Client: What surface of the target, a serine hydrolase FSH domain-containing protein from the Patescibacteria group, does this minibinder cover?

Target: MPNPTEPVIEAWVSHLTKVVGEIDENTFFIGHSIGCQTILRYLENLPEKEKVGGAVFVAGWFSLTNLSGEEEKRIAQPWLDTPINFARIKPHLNKGIAIFSDNDPLVPLDDQHTFQEKLGSDIVIQNQKGHFSGDDGITELPIALESVLKLAK

Starting binder: MDDLRGERRIYVAAAYRRKDNKERKKMMIRLARKILERLRGRPKPLRARLLASFLNGGDDDDDDNFFVVYVFVYGDDDDDDEVEEEEEEEEEER

Modelled complex:
Amino acid sequence: MPNPTEPVIEAWVSHLTKVVGEIDENTFFIGHSIGCQTILRYLENLPEKEKVGGAVFVAGWFSLTNLSGEEEKRIAQPWLDTPINFARIKPHLNKGIAIFSDNDPLVPLDDQHTFQEKLGSDIVIQNQKGHFSGDDGITELPIALESVLKLAK
Amino acid sequence: MDDLRGERRIYVAAAYRRKDNKERKKMMIRLARKILERLRGRPKPLRARLLASFLNGGDDDDDDNFFVVYVFVYGDDDDDDEVEEEEEEEEEER
Repeated sequence: MPNPTEPVIEAWVSHLTKVVGEIDENTFFIGHSIGCQTILRYLENLPEKEKVGGAVFVAGWFSLTNLSGEEEKRIAQPWLDTPINFARIKPHLNKGIAIFSDNDPLVPLDDQHTFQEKLGSDIVIQNQKGHFSGDDGITELPIALESVLKLAK
Repeated sequence: MDDLRGERRIYVAAAYRRKDNKERKKMMIRLARKILERLRGRPKPLRARLLASFLNGGDDDDDDNFFVVYVFVYGDDDDDDEVEEEEEEEEEER
């Protein structure tokens, strides 16, 4: 489906839409994990002529592994089952950087190819950052900072 | 004239369940503050609005599910270095 019809996805995308308001080439996004999904689906719904300056996708995914809890599976399932139309996203997003961790237990590195091939994103792979979260001992995101500053010049 | 005349808007989107430890929330706040610090040397001080909100996770009474979106706005007409907002506005959906 080219637009989200899943109620959870629609609620998240609508919330982001309300927060963002007007956009132009000076608008930039940083997403972490499911936030990347939200940004992508927000971009998918933009009117044809609108463009943003860029986005940084930290631990972005289109598939997930090793989900251990029933709540995690339930939360993730609509996002895994609802297709994304990358051709509708790419014209809105001229610059992208997708950041992965080589030991992320949830995000397969193979999803880097989707970001690169379908969205034209530059790929950054970090070592031993887990899922880029506090549970992995990660308390700062210097690569995300450097990346968004690079895009925002 | 500087090359940076327009307002820059940086939106940070992340979602955490309330039962997840607070370190995930703190990490995003630290990222936000570092972005603000790095952009201060621009022609205009970075205006930042830290907005924490959450969406219904289904059983909102049971698992304390909430999701947080952090918003940062960089503007050339504002001279505030930061915006002091409540980081725990997770009940705004009522």

Consultant: It covers a largely hydrophobic surface made of an exposed strand and the helices on either side. The binder's first strand pairs with target residues Asn26 to His32. Its helix lies along target Leu141, Leu145 and Leu149, while its other strands face target Trp12, His15 and Val19. The structures and binding effects here are all computed predictions, not experimental results.

Client: Taking each mutation against the best design so far, the baseline, what does Leu55→Ile do in the binder's second strand?

Consultant: It scores level with the baseline and is not kept. Leu55 rests against target Trp12; isoleucine does too, and also reaches target Val8. The two side chains are similar in size and hydrophobicity, which probably makes them interchangeable here.

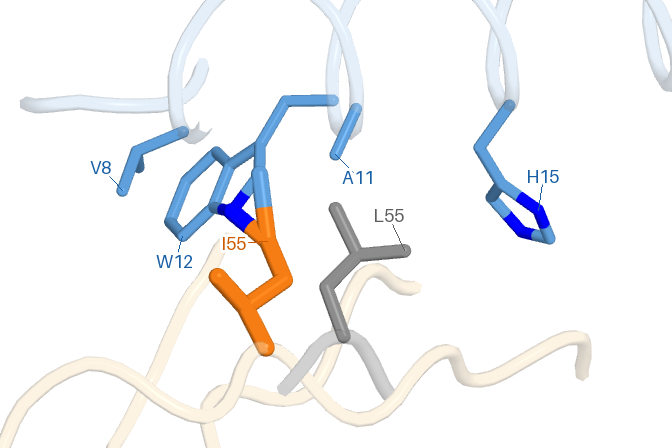
Leu55→Ile near target Val8, Ala11, Trp12 and His15, with the old side chain gray, the new one orange and target residues blue. In every panel, a dashed line is a polar contact in that particular model; the text goes by what most predictions agree on, which may be fewer bonds.

Client: What about Arg42→Ile, in a loop?

Consultant: That variant is expected to be a weaker binder. Arg42 has no lasting contact with the target, and the isoleucine variant cannot be placed reliably, so contacts offer no explanation.

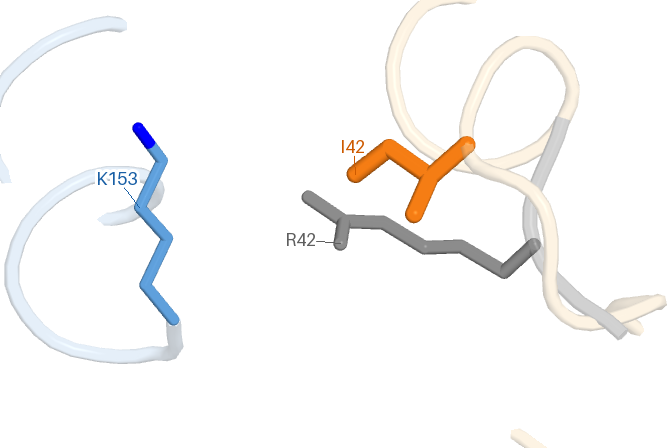
Arg42→Ile with target Lys153.

Client: And Asp64→Trp, in the third strand?

Consultant: It scores far above the baseline and replaces it. Aspartate makes no consistent contact, whereas tryptophan lies against target Trp12 and Ile75. A broad aromatic ring plausibly covers nonpolar surface that a short, charged side chain leaves open. Other contacts shift too: binder Phe66 gains target His15, while binder Lys19 loses its salt bridge to target Glu71.

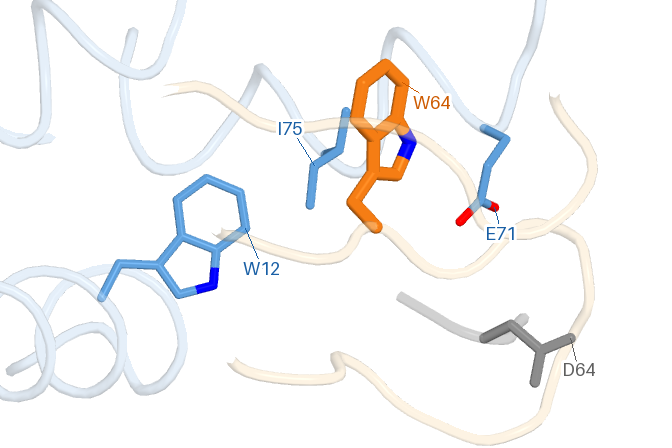
Asp64→Trp with target Trp12, Glu71 and Ile75, the old binder overlaid on the new pose.

Client: With Trp64 in place, how does Leu55→Met fare?

Consultant: It scores below the baseline. Both residues touch target Ala11, Trp12 and His15, so the local contacts do not explain the drop. Methionine's flexibility may suit the spot less than branched leucine or isoleucine, and a salt bridge between binder Glu88 and target Lys18 also disappears.

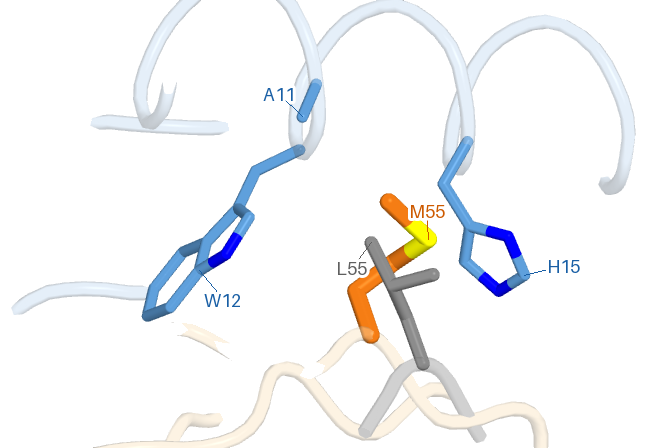
Leu55→Met beside target Ala11, Trp12 and His15.

Client: What happens with Arg17→Asn, in the first strand?

Consultant: A weaker binder is expected. Arg17 forms a salt bridge with target Glu72, while the shorter, neutral asparagine only grazes target Ile75. Losing that charge pair is a likely cause, though the bridge from binder Glu88 to target Lys18 goes here as well.

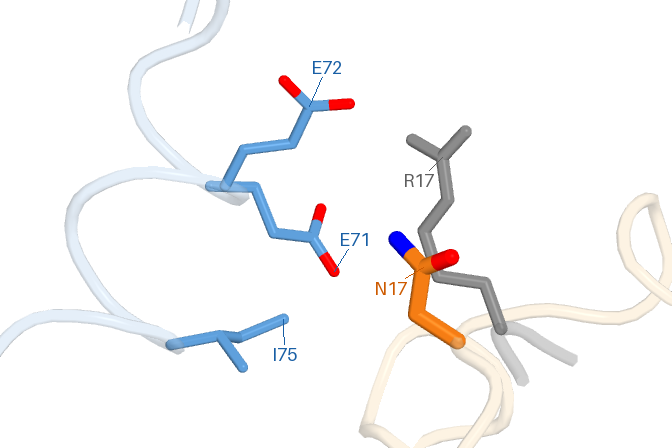
Arg17→Asn with target Glu71, Glu72 and Ile75.

Client: And Ala13→Ser, in the same strand?

Consultant: This one scores far below the baseline. The backbone hydrogen bonds to target Ile30 and His32 survive, but alanine's contact with target Ile39 gives way to a hydrogen bond with the backbone of target Gly35. That bond apparently fails to pay for putting a hydroxyl where a methyl group meets nonpolar surface.

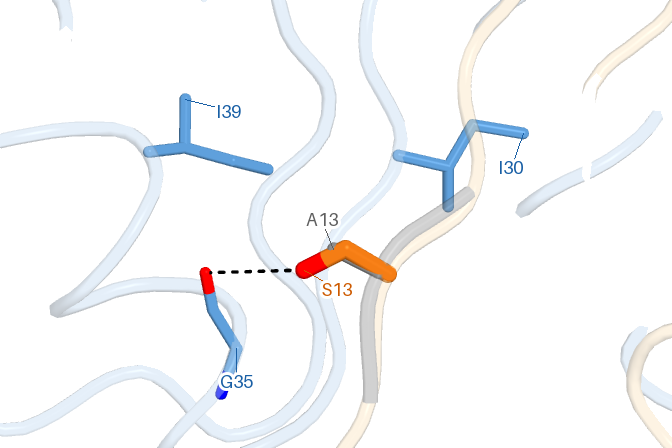
Ala13→Ser among target Ile30, Gly35 and Ile39.

Client: How about Arg17→Ile?

Consultant: The variant is expected to be a much weaker binder. Isoleucine touches target Glu72 but cannot pair with its charge. Binder Arg18 picks up that salt bridge, yet binder Phe66 and Val68 lose contact with target Leu16 and Val19, respectively. Taken with asparagine, this suggests a preference for a long, positive side chain at position 17 itself.

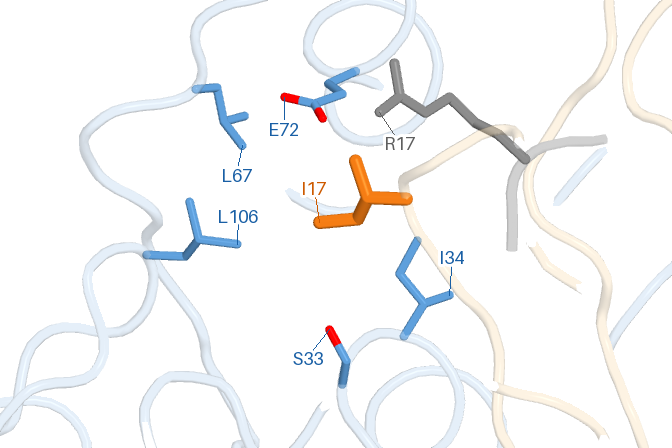
Arg17→Ile with target Ser33, Ile34, Leu67, Glu72 and Leu106, the old binder overlaid on the new pose.

Client: What does Ile10→Met do?

Consultant: It falls far below the baseline. Ile10, in the pairing strand, nestles among target Phe28, Ile30 and Val148; with methionine, no dependable binding arrangement emerges. Isoleucine's β-branched shape favors strands and may fit this patch better than a flexible chain.

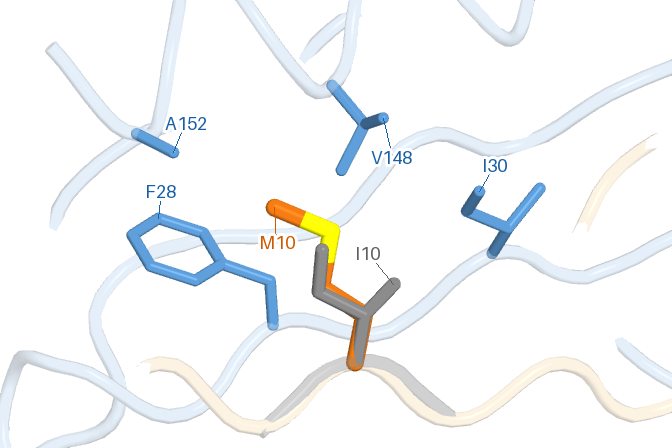
Ile10→Met with target Phe28, Ile30, Val148 and Ala152.

Client: And next door, Arg9→Leu?

Consultant: A much weaker binder is expected. Arg9 makes backbone hydrogen bonds with target Asn26 and Phe28, and the leucine variant's position on the target is uncertain. Leucine could make the same backbone bonds, so these do not explain it. Arginine may better suit the polar surroundings, which include target Asp24.

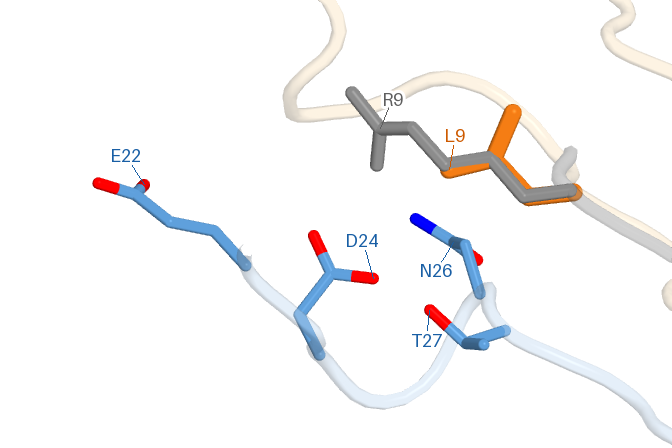
Arg9→Leu near target Glu22, Asp24, Asn26 and Thr27.

Client: What about Ser53→Ile, in the second strand?

Consultant: It scores far below the baseline. Serine hydrogen-bonds to target His15; isoleucine gives that up and leans on target Val19. Binder Phe66 also loses target Leu16. Either the missing hydroxyl or the added bulk could be responsible.

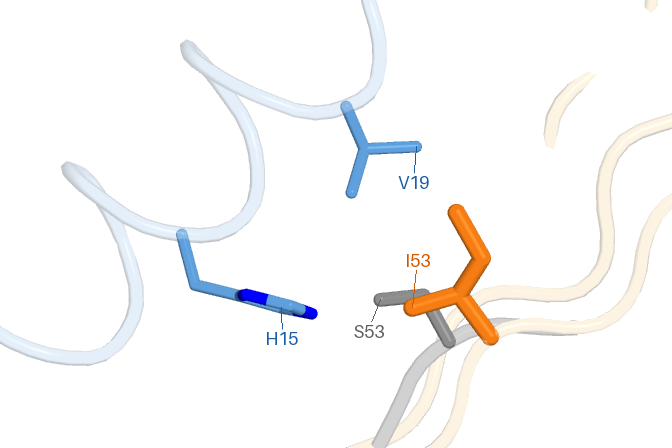
Ser53→Ile beside target His15 and Val19.

Client: How does Phe66→Trp turn out?

Consultant: That variant is expected to be a far weaker binder. Phe66, in the third strand, sits among target Trp12, His15, Leu16 and Thr38. The tryptophan variant has no trustworthy placement, perhaps because the larger ring overfills a space that phenylalanine already occupies well.

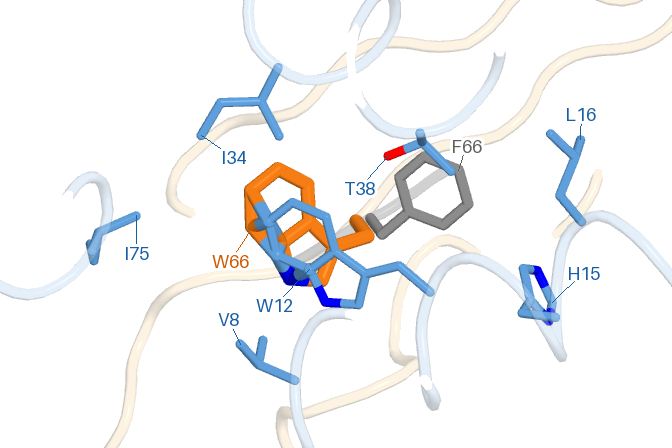
Phe66→Trp with target Val8, Trp12, His15, Leu16, Ile34, Thr38 and Ile75.

Client: And Glu23→Lys, in the binder's helix?

Consultant: It scores well above the baseline, a large gain, and is carried forward with Trp64. Glutamate only brushes target Gly134, while lysine settles against it. Elsewhere, binder Glu90 gains a salt bridge to target Lys18 and binder Ile10 loses target Phe28. These changes seem small for the effect. Reversing the charge may help because this target loop includes Asp135, although Lys23 shows no salt bridge.

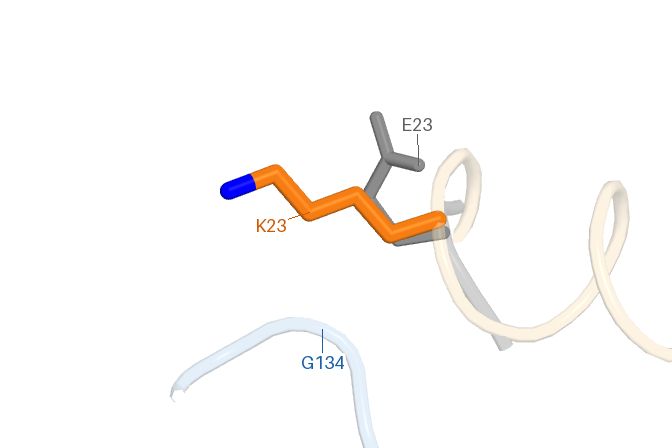
Glu23→Lys next to target Gly134.

Client: On that baseline, what does Tyr11→His do?

Consultant: It is expected to be a much weaker binder. Besides pairing through its backbone, Tyr11 contacts target Val19, Val20, Thr27 and Phe29 and hydrogen-bonds to the Val20 backbone. The histidine variant cannot be positioned with confidence. Its smaller, more polar ring probably cannot supply both the coverage and the reach.

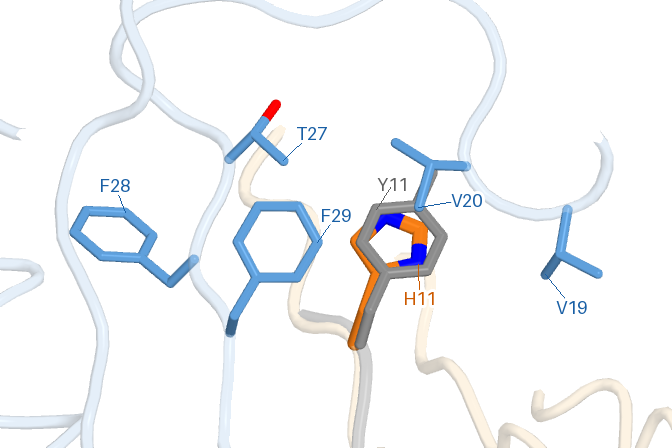
Tyr11→His with target Val19, Val20, Thr27, Phe28 and Phe29.

Client: What about Ser53→Leu?

Consultant: The score drops far below the baseline. Like isoleucine, leucine trades the hydrogen bond to target His15 for contact with target Val19. Binder Val68 loses its own contact with Val19, so the new packing may merely displace existing packing.

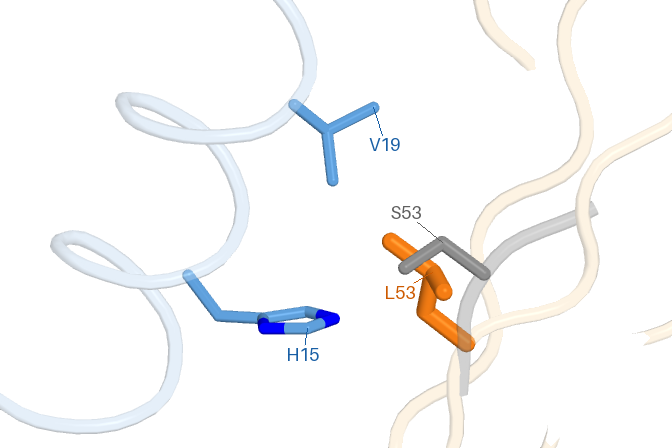
Ser53→Leu beside target His15 and Val19.

Client: And Ser53→Ala?

Consultant: Here too a much weaker binder is expected. Alanine only skims target His15 and Val19. Since it removes the hydroxyl without adding bulk, crowding cannot explain all three substitutions. Their shared loss, the hydrogen bond to His15, is the likeliest reason.

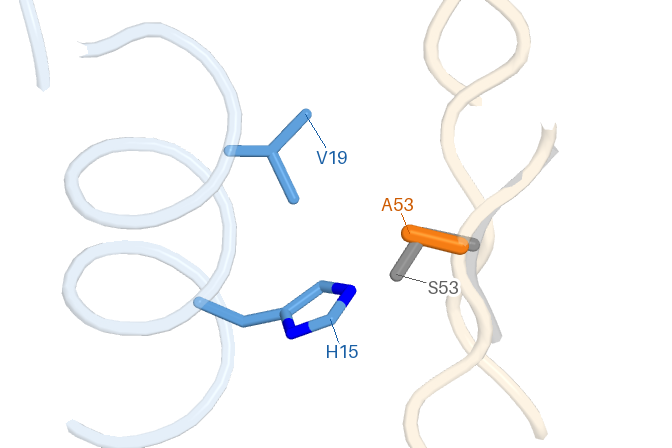
Ser53→Ala beside target His15 and Val19.

Client: How does Tyr11→Glu fare?

Consultant: It scores far below the baseline, and no reliable complex emerges. Glutamate removes the ring that lies against target Val19, Val20 and Phe29. Burying a charge among those nonpolar residues would presumably be costly as well.

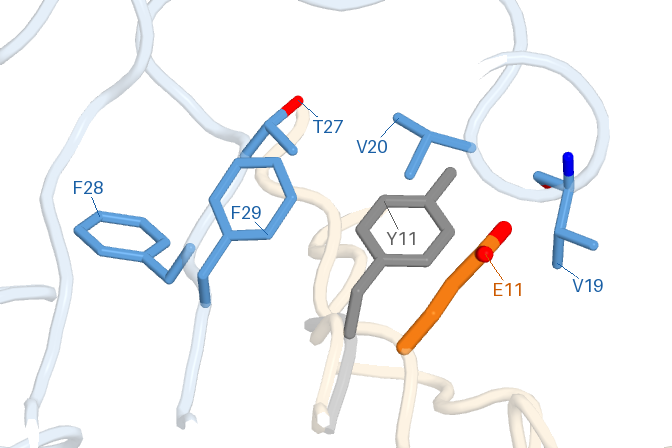
Tyr11→Glu with target Val19, Val20, Thr27, Phe28 and Phe29.

Client: What does Leu51→Asn do, in the second strand?

Consultant: This variant is expected to be a stronger binder and becomes the baseline. Leu51 touches target Val19 in the starting design, but by now it has no regular target contact, and neither does asparagine. Binder Ile10 regains target Phe28, and binder Asp62 no longer holds its negative charge close to target Glu71. The benefit seems indirect, and its cause is unclear.

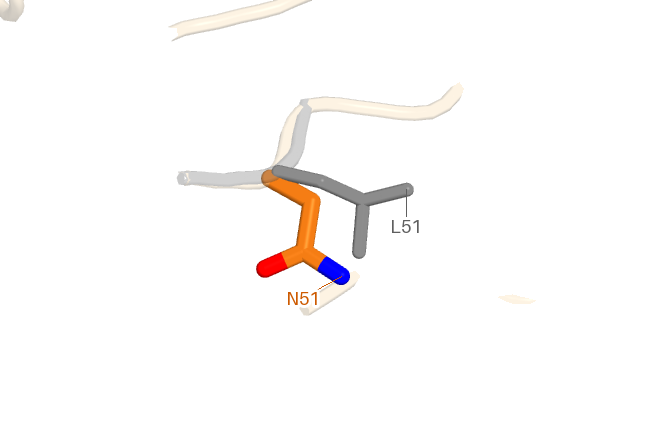
Leu51→Asn, with no target residue close enough to be drawn.

Client: With Asn51 present, what happens with Tyr11→His?

Consultant: It scores far below the baseline. This time the variant can be placed: histidine keeps the backbone pairing and touches target Val20 and Phe29. It loses target Val19, Thr27 and the hydrogen bond to the Val20 backbone. That supports the inference that strand pairing is not enough without tyrosine's side chain.

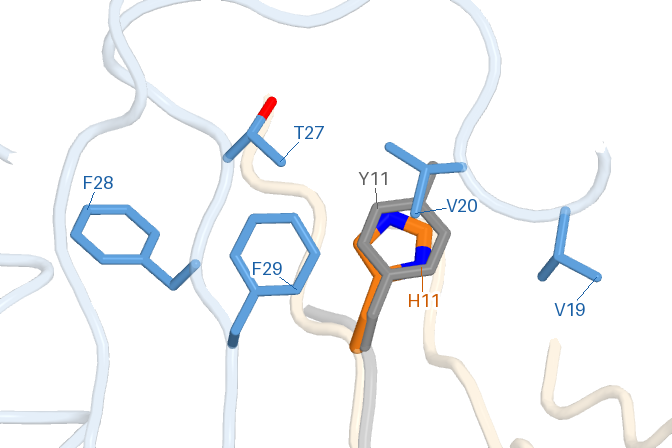
Tyr11→His in the Asn51 binder, with target Val19, Val20, Thr27, Phe28 and Phe29.

Client: Which design comes out best overall?

Consultant: The one with Glu23→Lys/Leu51→Asn/Asp64→Trp. It is expected to be a much stronger binder than the starting design, and its interface is predicted with confidence.

Final binder: MDDLRGERRIYVAAAYRRKDNKKRKKMMIRLARKILERLRGRPKPLRARLNASFLNGGDDDDDWNFFVVYVFVYGDDDDDDEVEEEEEEEEEER

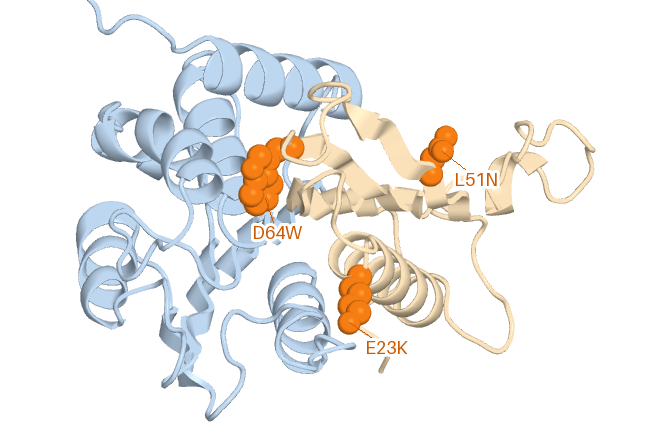
The whole final complex, with the target pale blue, the binder pale orange and side chains that differ from the start as orange spheres.

Client: So what does this target want from a binder?

Consultant: The predictions favor a strand paired with the target's exposed strand and carrying closely fitted side chains. That means branched Ile10 against target Phe28 and Ile30, Tyr11 with its ring and hydrogen bond at target Val20, and small, nonpolar Ala13 against target Ile39.

Around target Trp12, they favor tryptophan at binder position 64, phenylalanine at 66 and a branched hydrophobic residue at 55, with Ser53 hydrogen-bonding to target His15. The binder's helix lays Met27, Met28, Leu31, Ile35 and Leu39 along the target's hydrophobic stretch from Ile138 to Leu149, though no variant tests those positions.

Near the target's acidic residues, they favor positive side chains: Arg9 by target Asp24, Arg17 by target Glu72 and Lys23 by the loop carrying target Asp135. Binder Arg42 and Asn51 are also preferred, for reasons their own contacts do not reveal.

The predictions argue against swapping the binder's Ser53 or these arginines for hydrophobic residues, making Ala13 polar, enlarging Phe66, putting flexible methionine at 10 or 55, and replacing Tyr11 with something smaller or charged.